# An antibody Fv against an eL8/eL30/eS12/Gadd45 domain protein

One tyrosine stands out in this site on the ribosomal protein eL8/eL30/eS12/Gadd45 domain-containing protein. It sits in a loop between two prolines, where both chains of the starting antibody Fv converge on it.

Target sequence: MLSEEIQSAVKGKNAVIGYKESVKFIKLSSPKLIVVANNIQQEKREEIEQNAKLSKSGFEIFEGTSRELGTFCGVPYPVSVLVVKG

Starting design: VH: QVQLQQSGPRLVRPSQTLSLTCAISGDSVTSDYIAWSWIRQSPSRGLEWLGRTFYLESWYNDYAVSVKSRITVNPDTSRNQFTLQLNSVTPEDTALYYCARVQLIFLTGSGIFDYWGQGTLVTVSS VL: QSALTQPASVSGSPGQSITISCTGTSSNVRLIKYVSWYQQHPDKAPKVLLYEVSKRPSGVSSRFSGSKSGNTASLTISGLQAEDQADYHCSSALSSSTLVFGGGTKLTVL

Antibody residues are marked HC (heavy chain) or LC (light chain) and numbered sequentially along each chain; unmarked residues belong to the target. All structures and binding outcomes here are computational estimates, and none has been measured.

The tyrosine is Y77. HC Y33, HC L56, HC L104 and LC S96 gather around it, while HC F54 and HC Y60 lie against its neighbour P78. Further out, HC D32 forms a salt bridge with K20, and HC D62 another with R67. Each variant is made from, and compared with, the best design so far, called the template.

## HC Y to L at position 33 and E to G at position 57

With leucine in CDR-H1 and glycine in CDR-H2, predicted binding is far weaker. In the template, HC Y33 rests on Y77, while HC E57 lies against Y19 and hydrogen-bonds to S80. The variant has no reliable pose, so blaming the lost ring or carboxylate is an inference.

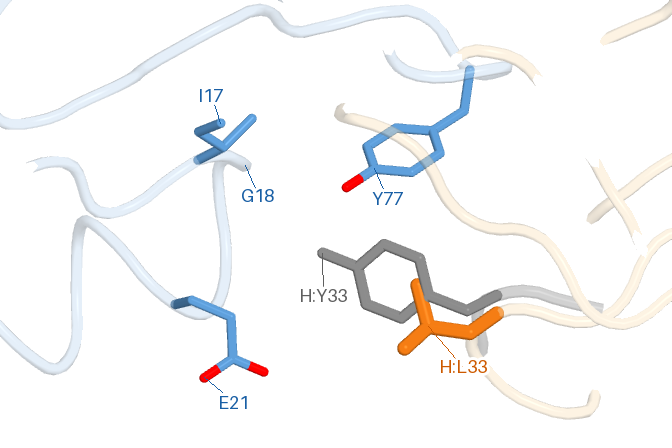
HC Y to L at position 33, overlaid on the template's pose near E21 and Y77, with the old side chain gray, the new one orange and target residues blue. Dashes in these pictures mark polar contacts in a single prediction; some don't hold up in repeat predictions, and the text doesn't count them.

## HC Y to K at position 33 and R to L at position 52

Lysine in CDR-H1 and leucine in CDR-H2 make the modelled interaction much weaker. The pair removes both the aromatic ring beside Y77 and the hydrogen bond from HC R52 to the P76 backbone, which a leucine side chain cannot supply. The new arrangement is uncertain.

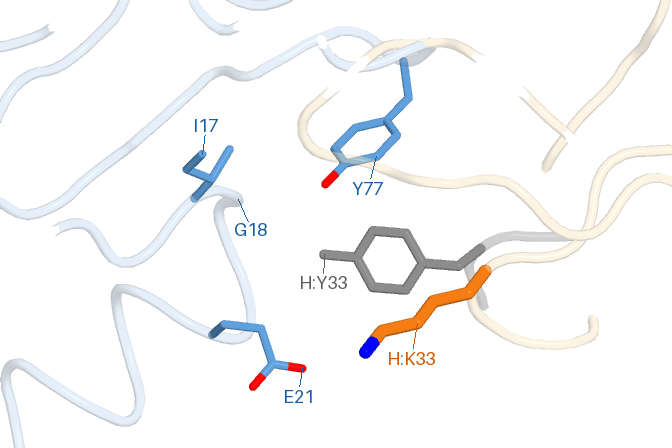
HC Y to K at position 33, laid onto the template's pose beside I17, E21 and Y77.

## HC E to W at position 57 and LC R to Y at position 30

When tryptophan enters CDR-H2 and tyrosine CDR-L1, predicted binding is weaker. HC E57 hydrogen-bonds to S80 in the template, and LC R30 to the V75 backbone. Bulky rings may be poor replacements for these flexible polar side chains, but no dependable pose confirms this.

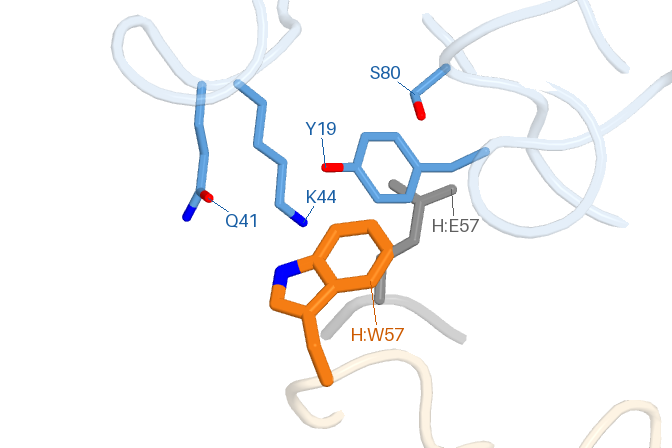
HC E to W at position 57, placed on the template's pose among Y19, Q41, K44 and S80.

## HC N to D at position 61 and F to P at position 106

With aspartate in CDR-H2 and proline in CDR-H3, predicted binding is stronger, and this variant becomes the template. Where HC N61 only grazes R67, HC D61 hydrogen-bonds to it through its own backbone, and HC R52 no longer crowds that like charge. Added negative charge plausibly suits this region. HC P106 gives up the phenylalanine's contact with I17 and backbone bond to Y77, though it may stiffen the loop. Neither substitution can be credited alone.

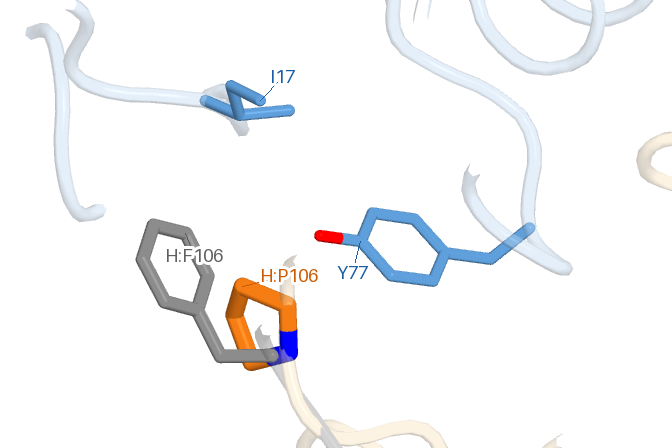
HC F to P at position 106, with I17 and Y77.

## HC L to F at position 56 and Y to A at position 60

Placing phenylalanine and alanine in CDR-H2 leaves predicted binding far weaker. The template sets HC L56 against Y77 and HC Y60 against R67 and P78. Alanine cannot cover the same surface, and phenylalanine may crowd Y77, although the variant cannot be placed with confidence.

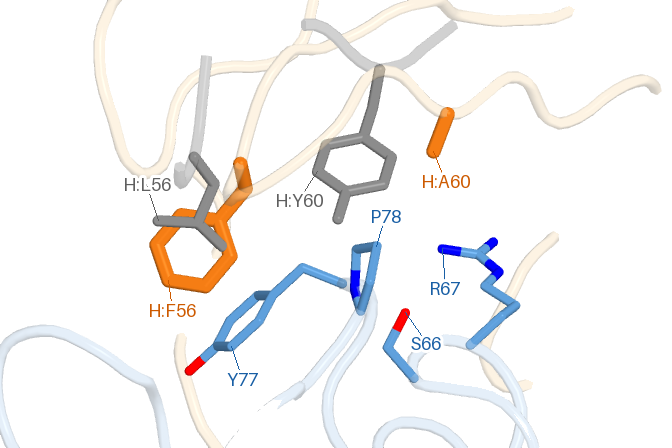
HC Y to A at position 60 and L to F at position 56, with S66, R67, Y77 and P78.

## HC D to Y at position 32 and P to Y at position 106

With tyrosines in CDR-H1 and CDR-H3, the modelled interaction gets weaker. HC Y32 leans on K20 but cannot reproduce the aspartate's salt bridge, and HC Y106 loses the proline's faint touch on Y77. The pose shifts, parting HC Y60 from R67 and HC L104 from P76.

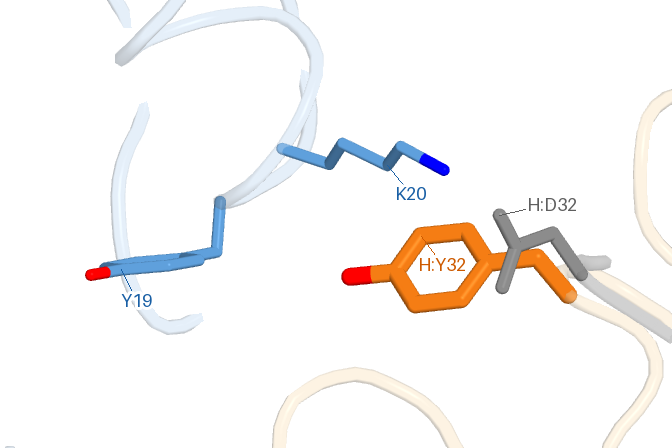
HC D to Y at position 32, beside Y19 and K20.

## HC Y to K at position 33 and S to I at position 110

Lysine in CDR-H1, paired with isoleucine in CDR-H3, gives weaker predicted binding. In the current template, HC Y33 hydrogen-bonds to E21 and lies against both E21 and Y77. HC K33 makes only a salt bridge with E21, while HC I110 meets P76 more fully than serine does. Other changes may outweigh these gains: HC D32 loses its bridge to K20 and nears the like-charged E21, and HC L56 leaves Y77.

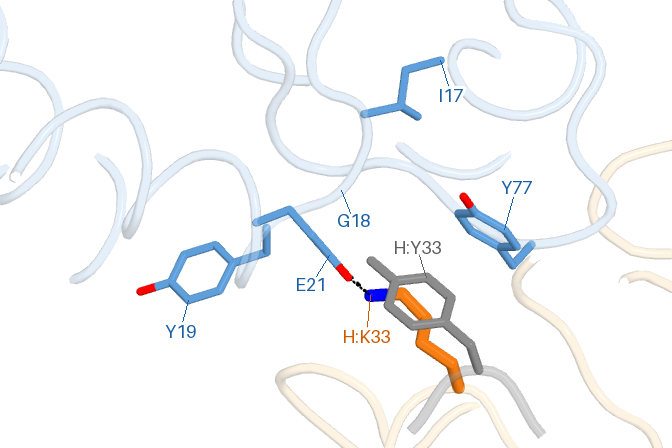
HC Y to K at position 33, with Y19, E21 and Y77.

## HC L to G at position 56 and S to A at position 110

On trimming these CDR-H2 and CDR-H3 side chains, the modelled interaction gets much weaker. HC L56 offers Y77 a nonpolar surface, whereas HC S110 only brushes P76. The missing leucine seems the likelier cause, but there is no trustworthy pose to inspect.

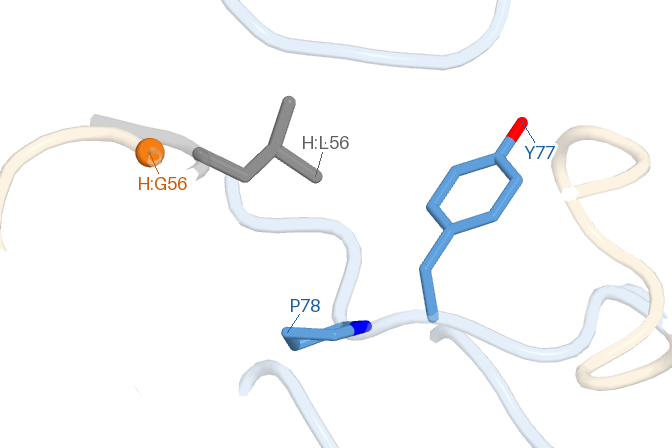
HC L to G at position 56, overlaid on the template's pose near Y77 and P78.

## HC Y to V at position 33 and E to L at position 57

For valine in CDR-H1 with leucine in CDR-H2, predicted binding is far weaker. Neither side chain can form the template's hydrogen bonds, from HC Y33 to E21 and from HC E57 to S80. The pose is unresolved, but the result suggests that hydrocarbon alone does not serve this pair.

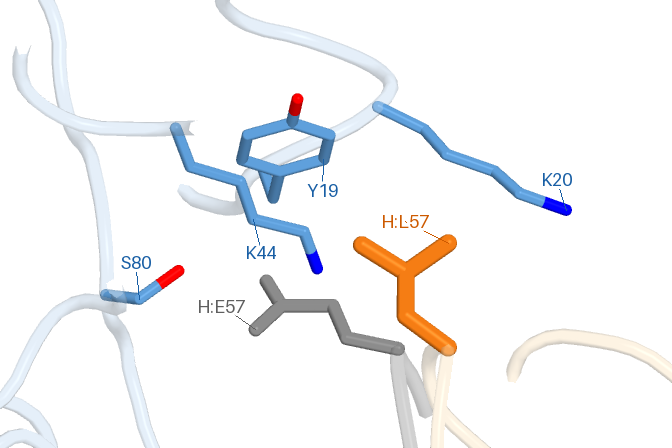
HC E to L at position 57, laid onto the template's pose with Y19, K44 and S80.

## HC E to Y at position 57 and G to V at position 111

Tyrosine in CDR-H2 and valine in CDR-H3 yield a much weaker modelled interaction. HC Y57 contacts Y19 and K20, and its backbone bonds to K44, but the glutamate's bond to S80 is gone. HC V111 settles against P76, which glycine hardly reaches, while HC Y60 leaves R67. These exchanges do not fully explain so large a drop.

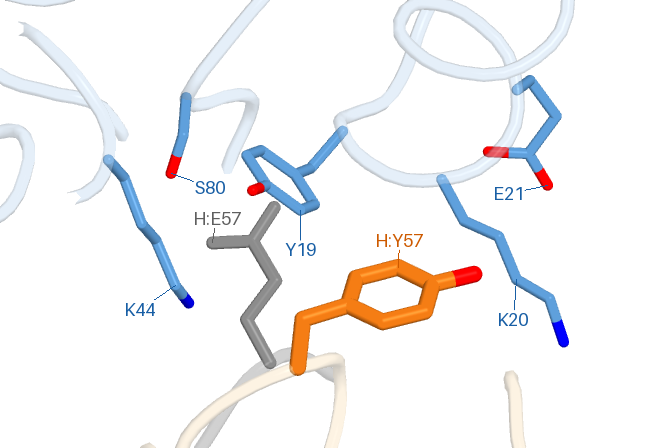
HC E to Y at position 57, among Y19, K20, K44 and S80.

## HC D to S at position 32 and E to F at position 57

When serine and phenylalanine replace these acids in CDR-H1 and CDR-H2, predicted binding is far weaker. The K20 salt bridge disappears, and the antibody docks differently, with HC F57 against K27 instead of Y19 and S80. The two carboxylates may together help set its orientation.

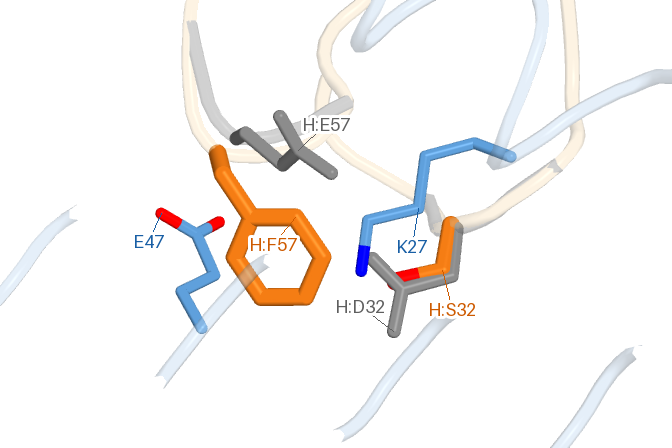
HC E to F at position 57 and D to S at position 32, with K27 and E47 drawn and the template laid onto the new pose.

## HC G to M at position 109 and LC L to M at position 99

With methionine in both CDR-H3 and CDR-L3, the modelled interaction gets weaker. Where glycine only skims the target, HC M109 lies along T71, G74 and V75 and pairs backbones with G74. LC M99 gains a faint touch on P76, and HC Y60 loses R67. Contacts mostly grow, so they offer no clear explanation.

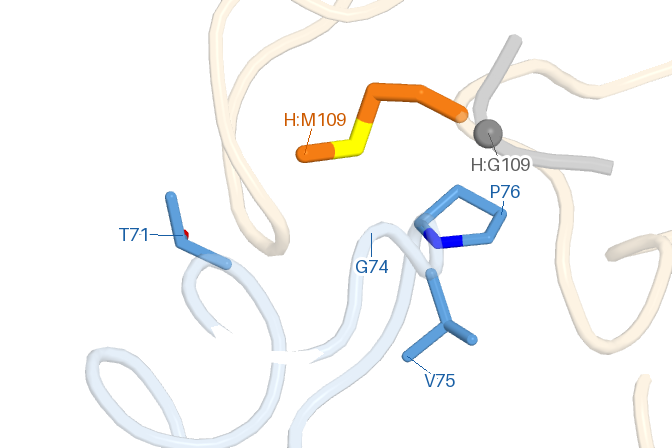
HC G to M at position 109, with T71, G74, V75 and P76.

## HC Y to M at position 33 and LC R to Q at position 30

Methionine in CDR-H1 and glutamine in CDR-L1 weaken predicted binding. HC M33 still reaches Y77 but loses the tyrosine's hold on E21, suggesting that it does only part of the job. LC Q30 scarcely meets G74 and lacks the bond that arginine makes to the T71 backbone in this template. HC L104 also slips off P76.

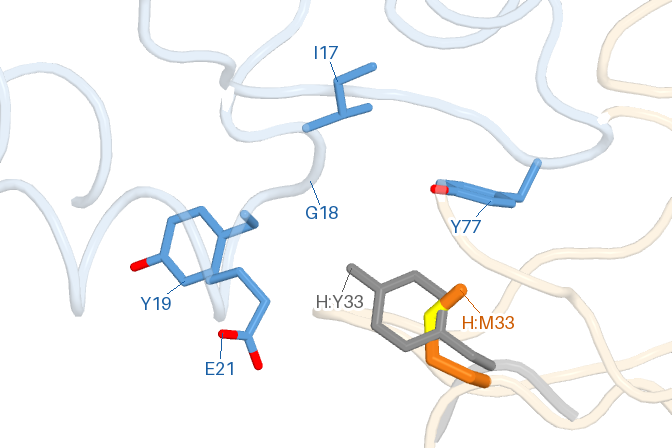
HC Y to M at position 33, near I17, E21 and Y77.

## HC L to E at position 107 and LC R to S at position 30

With glutamate in CDR-H3 and serine in CDR-L1, predicted binding is essentially unchanged, and the template stays. HC E107 replaces the leucine's glancing contacts with a backbone-to-backbone bond to G74, and HC E57 gains a salt bridge with K44. Meanwhile, LC S30 loses the arginine's contacts, and LC S96 lets go of R67 and G70. Gains and losses appear to cancel.

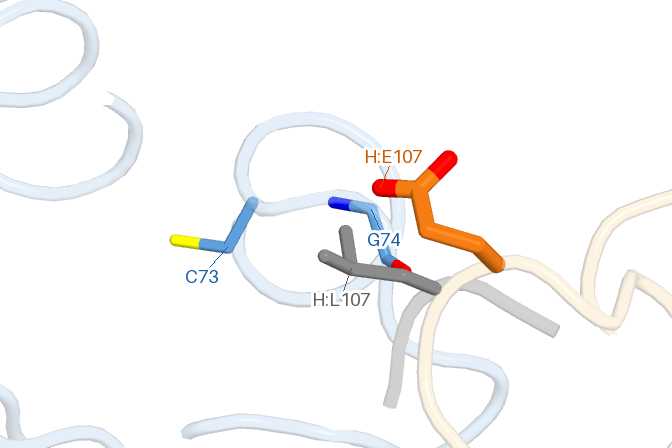
HC L to E at position 107, beside C73 and G74, with the template laid onto the new pose.

## HC F to M at position 54 and LC S to N at position 95

Methionine in CDR-H2 and asparagine in CDR-L3 strengthen predicted binding, and both pass into the template. HC F54 rests on P78, whereas HC M54 meets Y77, which HC L56 releases. LC N95 keeps the serine's contact with T71, and HC Y60 gains a hydrogen bond to S66. Flexible, polarizable methionine often suits aromatic rings, but either substitution could be responsible.

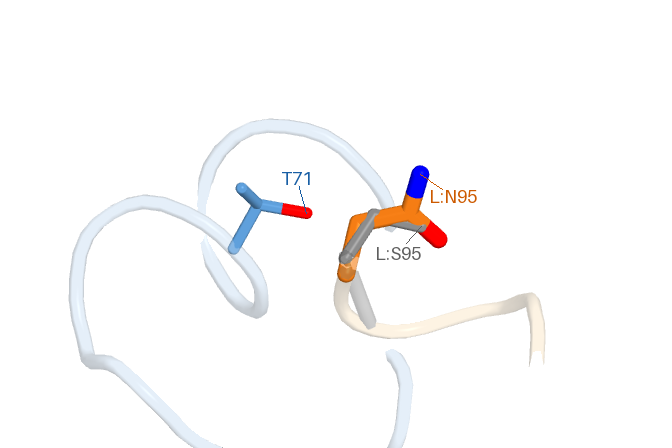
LC S to N at position 95, next to T71.

## HC L to G at position 107 and G to A at position 111

With glycine and alanine at these CDR-H3 positions, the modelled interaction gets stronger, and the variant becomes the template. HC L107 only brushes P76 and Y77, but the backbone of HC G107 hydrogen-bonds to Y77, perhaps because glycine permits a closer approach. HC A111 adds a light touch on P76, HC L56 returns to Y77, and LC S96 settles against R67. The two substitutions' effects cannot be separated.

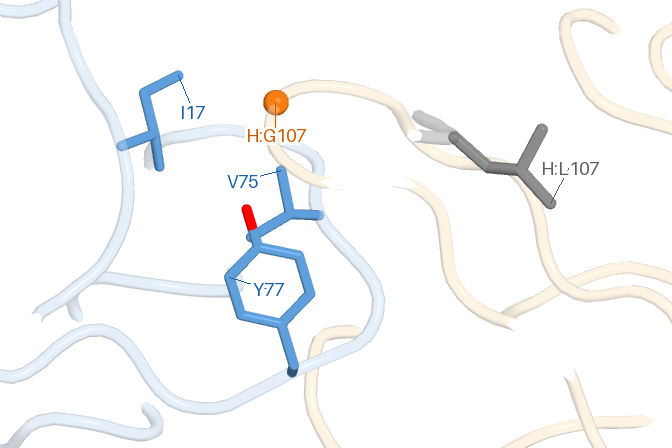
HC L to G at position 107, near I17, V75 and Y77, with the template laid onto the new pose.

## HC R to S at position 52 and G to L at position 107

Serine in CDR-H2, with leucine restored in CDR-H3, makes predicted binding far weaker. The hydrogen bonds from HC R52 to the P76 backbone and from HC G107 to Y77 both vanish, and HC M54 and HC L56 come away from Y77. The pair seems to loosen the whole grip on this loop.

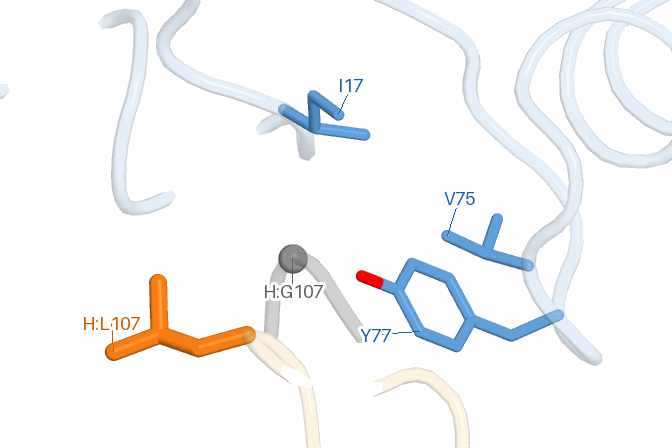
HC G to L at position 107, with I17, V75 and Y77.

## The final design and what the target favors

The best design overall carries HC F to M at position 54, N to D at position 61, F to P at position 106, L to G at position 107 and G to A at position 111, plus LC S to N at position 95. Its predicted binding is far stronger than the starting design's, and its interface is modelled with confidence.

Final sequence: VH: QVQLQQSGPRLVRPSQTLSLTCAISGDSVTSDYIAWSWIRQSPSRGLEWLGRTMYLESWYDDYAVSVKSRITVNPDTSRNQFTLQLNSVTPEDTALYYCARVQLIPGTGSAIFDYWGQGTLVTVSS VL: QSALTQPASVSGSPGQSITISCTGTSSNVRLIKYVSWYQQHPDKAPKVLLYEVSKRPSGVSSRFSGSKSGNTASLTISGLQAEDQADYHCSSALNSSTLVFGGGTKLTVL

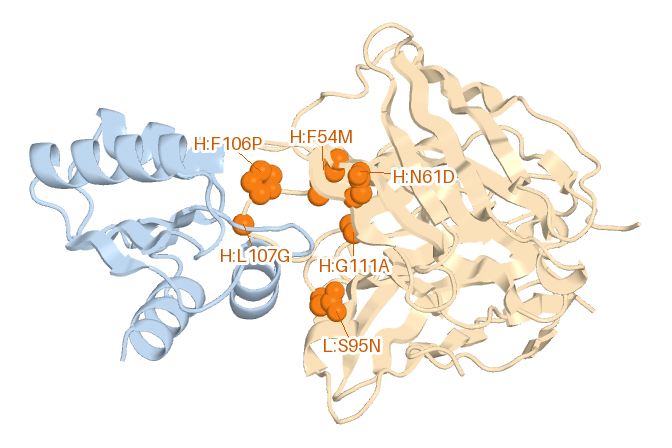
The final complex, with the target pale blue, the antibody pale orange and side chains that differ from the start as orange spheres.

The predictions favor enclosing Y77 with nonpolar side chains, here HC M54, HC L56 and HC L104, together with HC Y33, a tyrosine that also hydrogen-bonds to E21. Further hydrogen bonds secure the same loop: HC R52 reaches the P76 backbone, while the small HC G107 and LC S96 offer their own backbones to Y77. LC S96 also engages the helix at R67, G70 and T71.

Around this core, the models prefer acids: HC D32 for K20, HC D61 and HC D62 near R67, and HC E57 beside Y19, K44 and S80. HC Y60 supplies a ring for P78 and a hydrogen bond for S66. LC R30 appears more negotiable, at least in one pairing.

Because the substitutions come in pairs, advice on single positions remains inference. The predictions most consistently argue against replacing HC Y33 with aliphatic or basic residues, or HC E57 with glycine, leucine or an aromatic ring. They also disfavor variants that give up HC D32, HC R52, HC L56 or HC Y60, and those that add bulk at HC positions 109 to 111, even when it creates new contacts.